Reading a nanobody's edits against a deglycosylation enzyme subunit

Target, the C-deglycosylation enzyme beta subunit from Hyphomicrobiales (possibly one domain of it): MPAGTAYCIPQGMLGSTIANVDLDDDGIIDHFRFEIRNQFLHPEHPLGWIRGLTVAVDGEDVPTKMMGFVLRGQWIAVEKLPTIADIWWHMREMAEIYVQSRGLGAGRHRIDVDFDVSVNGGVKTGQGAEQKSATAAPA
Starting binder, a nanobody of 117 residues: EVQLVESGGGLVQTGGSLRLSCTASGSISVFEAMGWYRQVPGTQYELVAGITSRGKADYEDSVKGRFTISRDNAKNTLYLQMNSLKPEDTGMYYCAGLYKSTFDLSWGQGTQVTVSS

Co-folded model of the target and the binder:
């Protein structure tokens, strides 16, 4: 039986690939990124419903300040997600998580994502969580 | 608490069709959205298709054009018509409903779909 929280069924939200990225185009990898898809079975919700988003890679926690959430090309610092009331994430819409990093080695890595979701003005909360192996291409 | 029961799974050859049904023990109008998930054991669950109370449907890219989700409020039933089936569609298929009032999920027990080459 599938595991779920009060808010969503997060299984299947993480993509299977990781890309190392040179965002400032200086020839040096400065981030890696992976896909996250809205698996919440609801037409849409504001980004501010997402609280406490945490990421660990290969068992090591990523500081929140080192992460960006990118939706439709718009960069939102993960630490500021709870303040966003006017940007909506649609059912099954893809977004990306960028992590400030010199990059990941080629091959398989474990990604753990966990977040709290606040619904109905914060009266109801739930947890979205997934653990998945993903593959990083050579840097 | 609304109970969901899936049926219609089975063994089918590549290129074949199946229609899954999800029958609710009460009114499906209590749900803001309903959908179908699938899993091959040992892998992650995948949201295959979802439909809102207003009838807006959305699909996983790999099934678009082959699968159709629909709901019949009078019969309190959710359907998944699966055409042009491929071995990659093999898995346990689960019906789920998201309550309008609480945003809790109700899940069925699943129905097995096996697509042979």
């Amino acid at each position: 039986m599938p595991a779920g929280t009060a808010y969503c069924i997060p299984q299947g939200m993480l993509g299977s690939t990781i890309a190392n990225v040179d965002l400032d185009d200086d020839g040096i990898i400065d981030h890696f990124r992976f896909e996250i898809r809205n698996q919440f079975l609801h037409p849409e919700h504001p980004l501010g419903w997402i609280r406490g988003l945490t990421v660990a890679v290969d068992g090591e926690d990523v500081p929140t300040k080192m992460m960006g959430f990118v939706l439709r090309g718009q960069w939102i610092a993960v630490e500021k997600l709870p303040t966003i009331a006017d940007i909506w994430w649609h059912m099954r819409e893809m977004a990306e998580i960028y992590v400030q990093s010199r990059g990941l080695g080629a091959g398989r890595h474990r990604i753990d994502v966990d977040f709290d979701v606040s619904v109905n003005g914060g009266v109801k909360t739930g947890q979205g969580a997934e653990q998945k192996s993903a593959t990083a291409a050579p840097a | 608490e609304v109970q969901l029961v899936e049926s219609g799974g089975g063994l089918v050859q590549t290129g074949g069709s199946l229609r899954l049904s999800c029958t609710a023990s009460g009114s499906i109008s209590v749900f803001e959205a309903m959908g179908w998930y699938r899993q091959v054991p040992g892998t992650q669950y995948e949201l295959v298709a979802g439909i809102t109370s207003r009838g807006k449907a959305d699909y996983e890219d790999s099934v678009k054009g082959r699968f159709t989700i629909s709901r019949d409020n009078a019969k309190n039933t959710l359907y998944l018509q699966m055409n042009s089936l491929k071995p990659e569609d093999t898995g346990m298929y689960y019906c789920a409903g998201l309550y309008k009032s609480t945003f809790d999920l109700s899940w069925g027990q699943g129905t097995q779909v096996t697509v042979s080459s």

The site on the target is mostly loop. One stretch runs from M1 to Q11 and G12, a second covers Q39 to P43, and a third brings in V119, N120, K124 and T125. E44, W49, W88, M91 and R92 lie around them. Much of this surface is greasy, but E44 is negative and K124 positive. Residues are numbered sequentially along each chain, so antibody numbering schemes do not apply. Structures and binding effects alike are computed by a model, not measured at the bench. For the starting binder the model finds no placement it can trust, so its contacts are unknown. Each candidate below is compared with the working design, the best one so far.

Q: Is it correct to say that the G50F + F103I candidate outperforms the working design in binding the target? G50 sits in CDR2 and F103 in CDR3, and neither has a dependable contact to report.

A: Incorrect; it is predicted to underperform. F50 and I103 have no trustworthy placement either, so the contacts cannot explain the result. The starting binder remains the working design, with G50 and F103 in place.

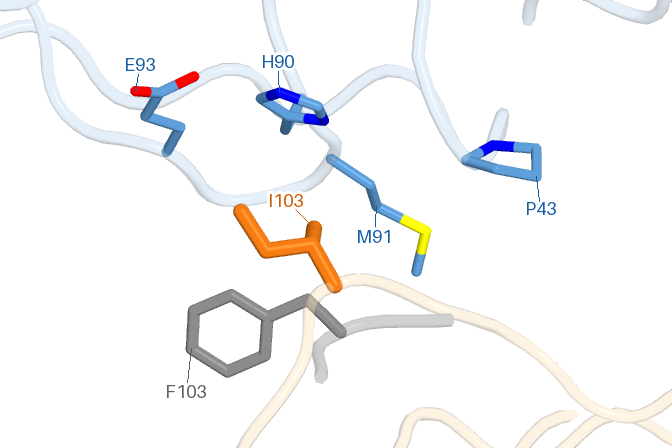
Close-up of F103I, with the old side chain gray, the new one orange and target residues P43, H90, M91 and E93 blue; the old binder is laid onto the new pose. These views use one predicted model apiece and draw its polar contacts as dashes; the text follows the consensus of the predictions, so the two can differ.

Q: I'm planning to introduce T52D + D58S + F103I. What happens to binding? The first two edits are in CDR2 and the third is in CDR3. The old residues still have no reliable contacts.

A: Binding is predicted to increase. D52 now rests against the target's P43, S58 grazes M91, and I103 packs against Y7, K124 and T125. A compact, greasy isoleucine plausibly suits that last patch, though F103I also appeared in the weaker candidate before this one, so it cannot take the credit alone. All three edits carry forward.

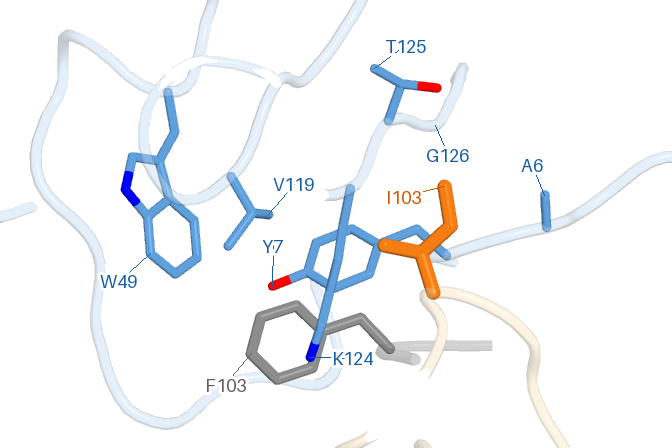
Close-up of F103I beside target residues A6, Y7, W49, V119, K124, T125 and G126.

Q: Good or bad for binding: E32D + I51V? E32, in CDR1, hydrogen-bonds to and packs on the target's H42, and forms a salt bridge with K124. I51, in CDR2, has no steady contact.

A: Good, by prediction. D32 keeps H42 and adds a hydrogen bond to N120, while the K124 salt bridge goes. V51 just brushes P43. Elsewhere the binder's R54 gains a salt bridge with the target's E44, and that pairing of opposite charges may help make up for the lost one. Which edit matters more is unresolved; both join the working design.

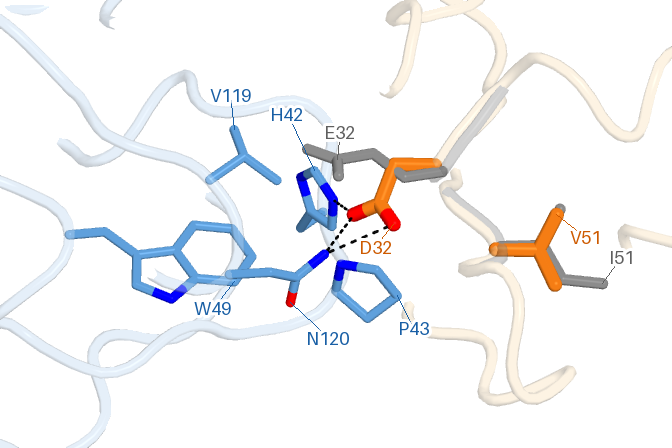
Close-up of E32D and I51V near target residues H42, P43, W49, V119 and N120, with the old binder laid onto the new pose.

Q: Is the D52V + K56S + T102N candidate likely to gain or lose affinity for the target? In CDR2, D52 packs on P43, and K56 both packs on E44 and forms a salt bridge with it. T102, in CDR3, lightly touches K124.

A: Likely to lose affinity, and by a large margin. The model no longer finds a dependable placement for any of the three new residues. Serine cannot replace lysine's positive charge opposite E44, which may be part of the cost, but the three edits are not separated. The working design keeps D52, K56 and T102.

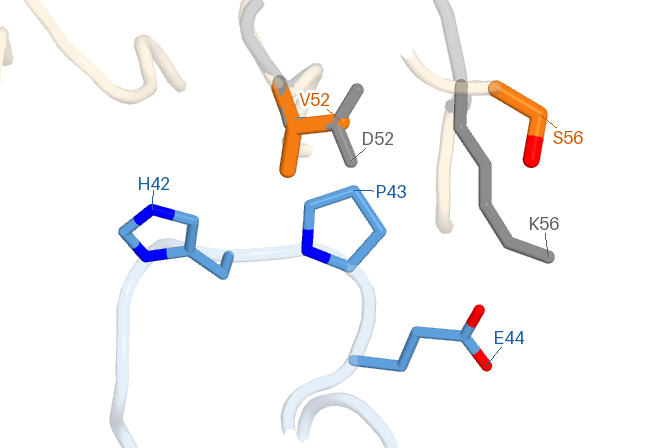
Close-up of D52V and K56S near target residues H42, P43 and E44, with the variant laid onto the earlier design's pose.

Q: Does the V51T + D104T candidate outperform the working design? V51, in CDR2, only skims P43. D104, in CDR3, only skims A6.

A: Correct; it is predicted to outperform it by a wide margin. T104 now packs on the target's G4 and T5, and T51 lightly touches L41 and P43. K56 also gains packing on P43 and W107 on A3, while Q44 loses a hydrogen bond to the backbone of G12. A small, uncharged threonine probably fits beside G4 and T5 more easily than an aspartate. The two edits came together, so the credit is shared, and both carry forward.

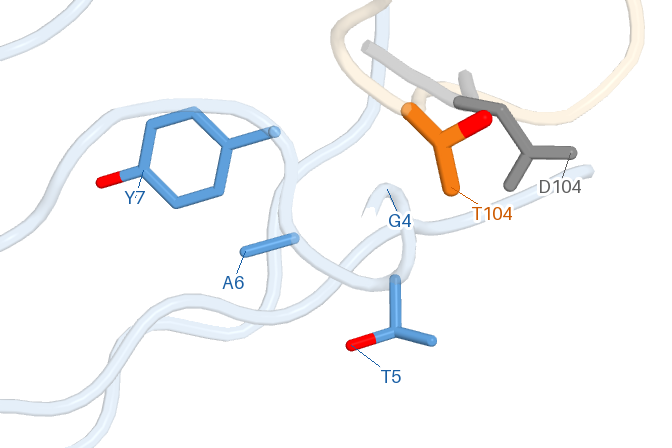
Close-up of D104T near target residues G4, T5, A6 and Y7.

Q: What happens to binding if I introduce Y59S + S101R + L105R? Y59, in CDR2, grazes M91, and S101, in CDR3, grazes K124. L105, also in CDR3, packs on C8 and I9, while its backbone hydrogen-bonds to the backbone of A6.

A: Binding is predicted to decrease sharply. S59 and R101 still make only those light touches. R105 reaches the backbone of Y7 with a side-chain hydrogen bond and packs on C8, but loses I9 and the backbone bond to A6. Y45 gains P2, while T104 loses G4 and W107 loses A3. A charged arginine probably suits this greasy spot poorly, though the other edits may contribute. The working design stands.

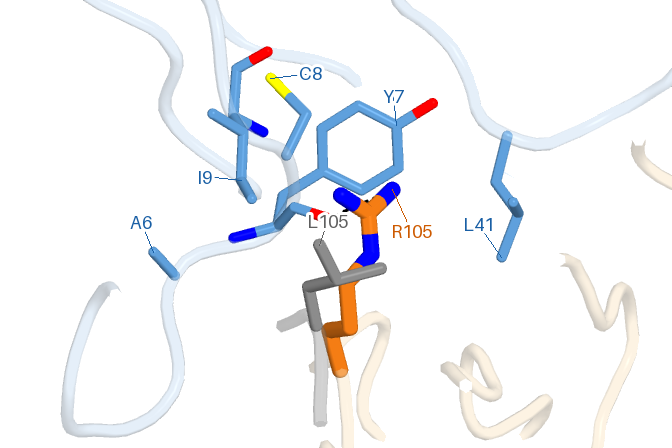
Close-up of L105R near target residues A6, Y7, C8, I9 and L41.

Q: Good or bad for binding: D52Q + S101I + L105Y? D52 packs on P43, S101 skims K124, and L105 packs on C8 and I9 with its backbone bonded to that of A6.

A: Bad, with a large predicted drop. Q52 packs on H42 as well as P43, and I101 still only skims K124. The backbone of Y105 now bonds to that of T5, and its side chain hydrogen-bonds to the backbone of C8. Y37 and Y45 both lose I9, and R54 loses its salt bridge with E44. Tyrosine's extra size may disturb the fit around 105, but the effect cannot be pinned on one edit. None is kept.

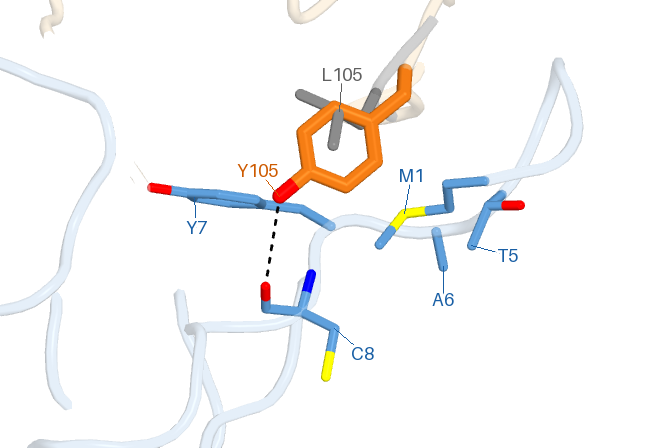
Close-up of L105Y near target residues M1, T5, A6, Y7 and C8, with the old binder laid onto the new pose.

Q: Is the S58N + L105R candidate likely to gain or lose affinity? S58, in CDR2, packs on P43 and M91. L105 makes the same contacts with A6, C8 and I9 as before.

A: Likely to lose affinity, and heavily. N58 keeps its packing and adds a side-chain hydrogen bond to the backbone of P43. R105 packs on Y7 and C8 and bonds to the backbone of C8. Y45 gains P2 but loses I9, D32 loses V119, and I103 loses G126. The added hydrogen bonds apparently do not repay the lost packing. S58 and L105 stay.

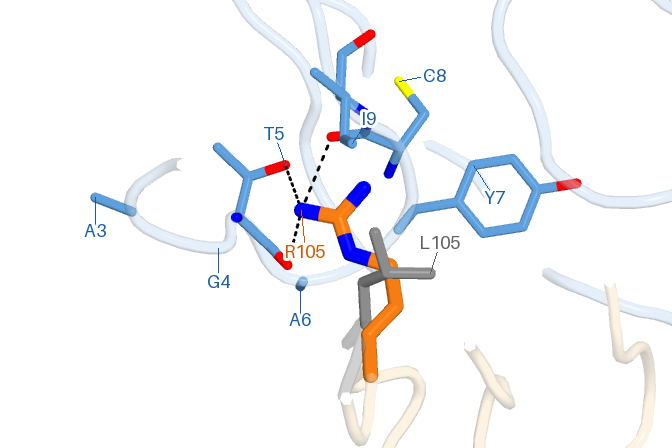
Close-up of L105R near target residues A3, G4, T5, A6, Y7, C8 and I9.

Q: Is it correct to say that D52G + G97S outperforms the working design? D52 packs on P43, and G97, at the start of CDR3, lightly touches L41.

A: Incorrect; it is predicted to fall far short. Neither new residue has a placement the model trusts. Glycine has no side chain to rest against P43, which may matter, but G97S could be just as responsible. The working design is unchanged.

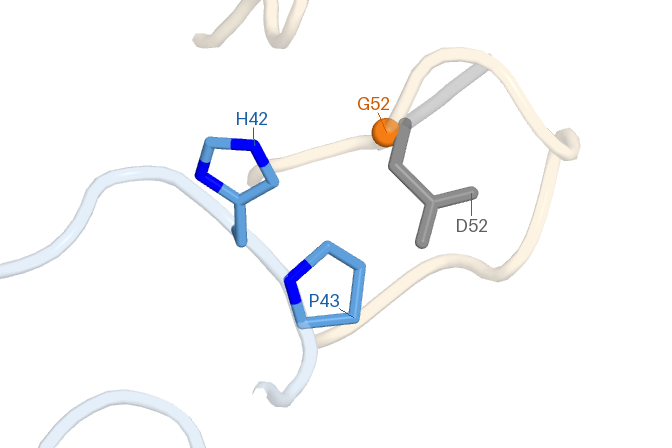
Close-up of D52G near target residues H42 and P43, with the variant laid onto the earlier design's pose.

Q: I'm considering G50D + G97L. What happens to binding? G50 lightly touches L41, P43 and M91, and G97 lightly touches L41.

A: Binding is predicted to decrease greatly, and reliable contacts vanish at both positions. An aspartate at 50 would bring a negative charge to a greasy patch, a plausible penalty, though the leucine at 97 was never tested apart from it. Both glycines remain.

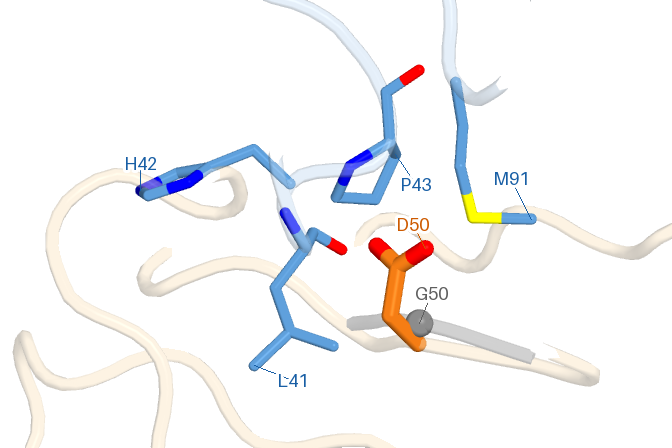
Close-up of G50D near target residues L41, H42, P43 and M91, with the variant laid onto the earlier design's pose.

Q: Good or bad for binding: I103F + T104E? I103 packs on V119, K124, T125 and G126, and T104 packs on G4 and T5.

A: Bad, with a large predicted loss. F103 keeps V119 and K124 but gives up T125 and G126, while its backbone bonds to that of Y7. E104 packs on A6, and its backbone bonds there too. Y45 gains P2 and L105 gains Y7, but D32 loses V119, L105 loses I9 and W107 loses A3. The larger phenylalanine may fit this patch less closely; the charge of E104 is another possible cause. The working design keeps I103 and T104.

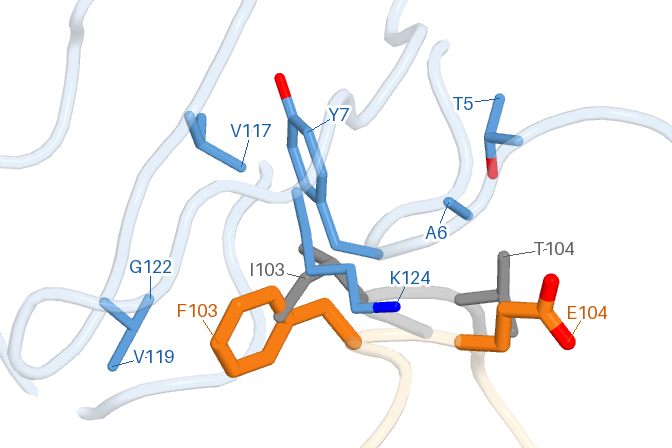
Close-up of I103F and T104E near target residues T5, A6, Y7, V117, V119, G122 and K124.

Q: Is M34L + S101E + L105Y likely to gain or lose affinity? M34, in CDR1, grazes L41, S101 grazes K124, and L105 packs on C8 and I9 with its backbone bonded to that of A6.

A: Likely to lose affinity, by a large margin. L34 and E101 touch just what their predecessors did. Y105 packs on C8, I9, P10 and L41, and its side chain hydrogen-bonds to the backbone of L41. Yet Y45 loses I9, T104 loses G4 and W107 loses A3. The bulkier tyrosine seems to gain contacts of its own at its neighbors' expense. No edit carries forward.

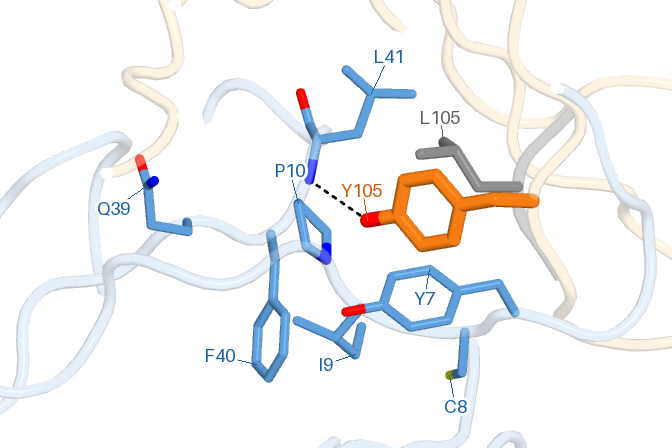
Close-up of L105Y near target residues Y7, C8, I9, P10, Q39, F40 and L41.

Q: Does G35Y + L105Y outperform the working design? G35, in CDR1, lightly touches L41, and L105 holds its usual place against A6, C8 and I9.

A: Incorrect; it is predicted to underperform badly. The model trusts no placement for either tyrosine. Swapping glycine for a large aromatic near L41 may crowd the interface, but the pair is not separated. G35 and L105 stay.

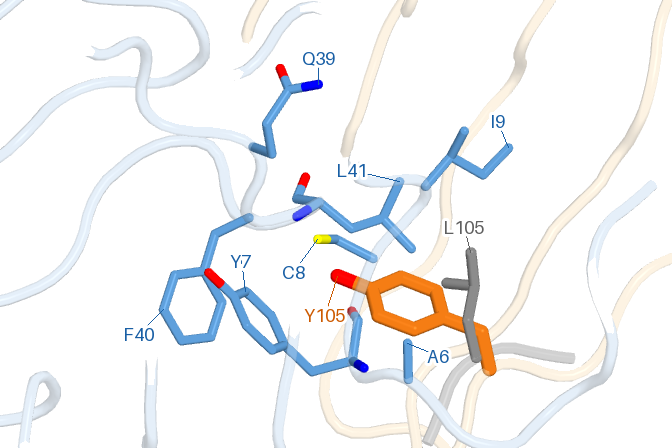
Close-up of L105Y near target residues A6, Y7, C8, I9, Q39, F40 and L41, with the variant laid onto the earlier design's pose.

Q: What happens to binding with A33H + S58W? A33, in CDR1, packs on L41 and H42, and S58 packs on P43 and M91.

A: Binding is predicted to decrease sharply, with no dependable contacts left at either position. Both edits replace a small side chain with a much larger one, so crowding is a reasonable guess. The working design keeps A33 and S58.

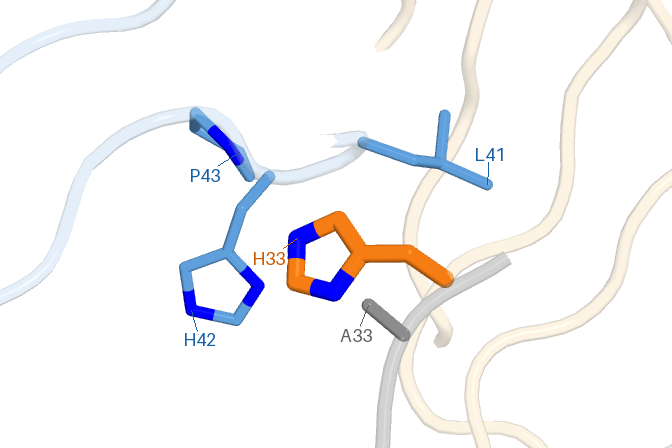
Close-up of A33H near target residues L41, H42 and P43.

Q: Good or bad for binding: T51A + L105K? T51 lightly touches L41 and P43, and L105 packs on C8 and I9 with its backbone bonded to that of A6.

A: Bad, and the predicted loss is large. A51 keeps only a light touch on P43. K105 merely skims Y7, C8 and L41. D32 loses V119, Y45 loses I9 and T104 loses G4. Lysine's charge is probably a poor match for the greasy residues around 105, though T51A may add to the loss. Neither edit is kept.

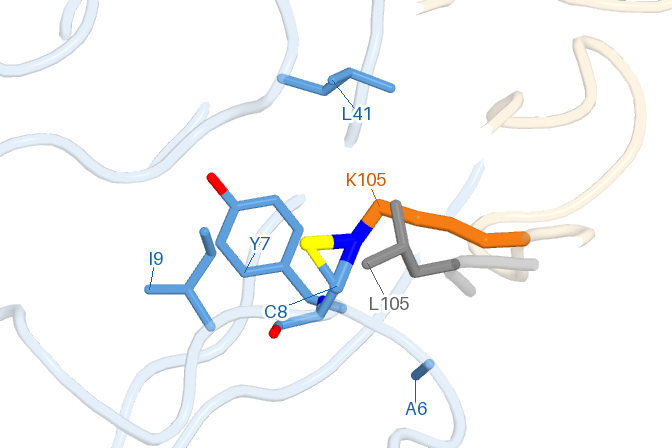
Close-up of L105K near target residues A6, Y7, C8, I9 and L41.

The best design overall is the one that took in V51T + D104T. Relative to the starting binder it carries E32D, I51T, T52D, D58S, F103I and D104T, and it is predicted to bind far better. The model is confident of its interface.

Final design: EVQLVESGGGLVQTGGSLRLSCTASGSISVFDAMGWYRQVPGTQYELVAGTDSRGKASYEDSVKGRFTISRDNAKNTLYLQMNSLKPEDTGMYYCAGLYKSTITLSWGQGTQVTVSS

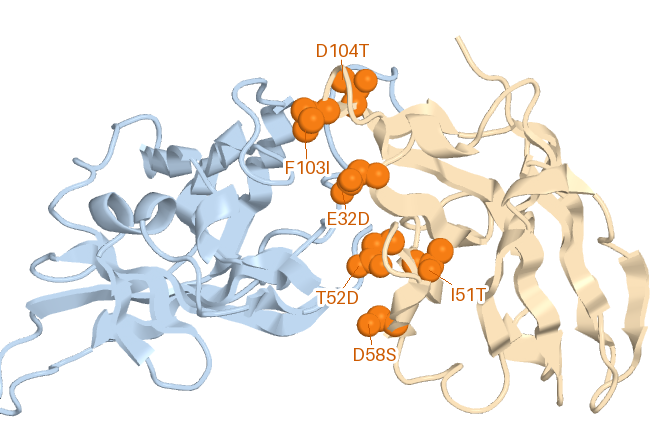
The whole final complex, with the target pale blue, the binder pale orange and the side chains that differ from the start shown as orange spheres.

What does this target want from a binder? The predictions favor a greasy, closely fitted center with charges at the edge. At 105, leucine is preferred: arginine, lysine and tyrosine all lose there, though always alongside other edits. Isoleucine at 103 suits the patch from V119 to G126, but F103I helped in only one of its two settings. At 104, small, neutral threonine is favored over aspartate or glutamate, again with partners present. The unchanged Y37, Y45, L47 and W107 add packing on the target's first loop, L41 and M91.

Around P43 and E44, keep D52, and keep R54 and K56 as positive partners for E44. D32 serves H42 and N120. Small residues are favored at 33 and 58, and glycine at 35, 50 and 97, where every replacement tried came with a loss. Avoid bulk at those positions and charge at 50 or 105. Do not count new hydrogen bonds as a gain if neighboring residues lose their packing. Since every candidate combined edits, single changes at 105, 104 and 52 would be the most informative next tests.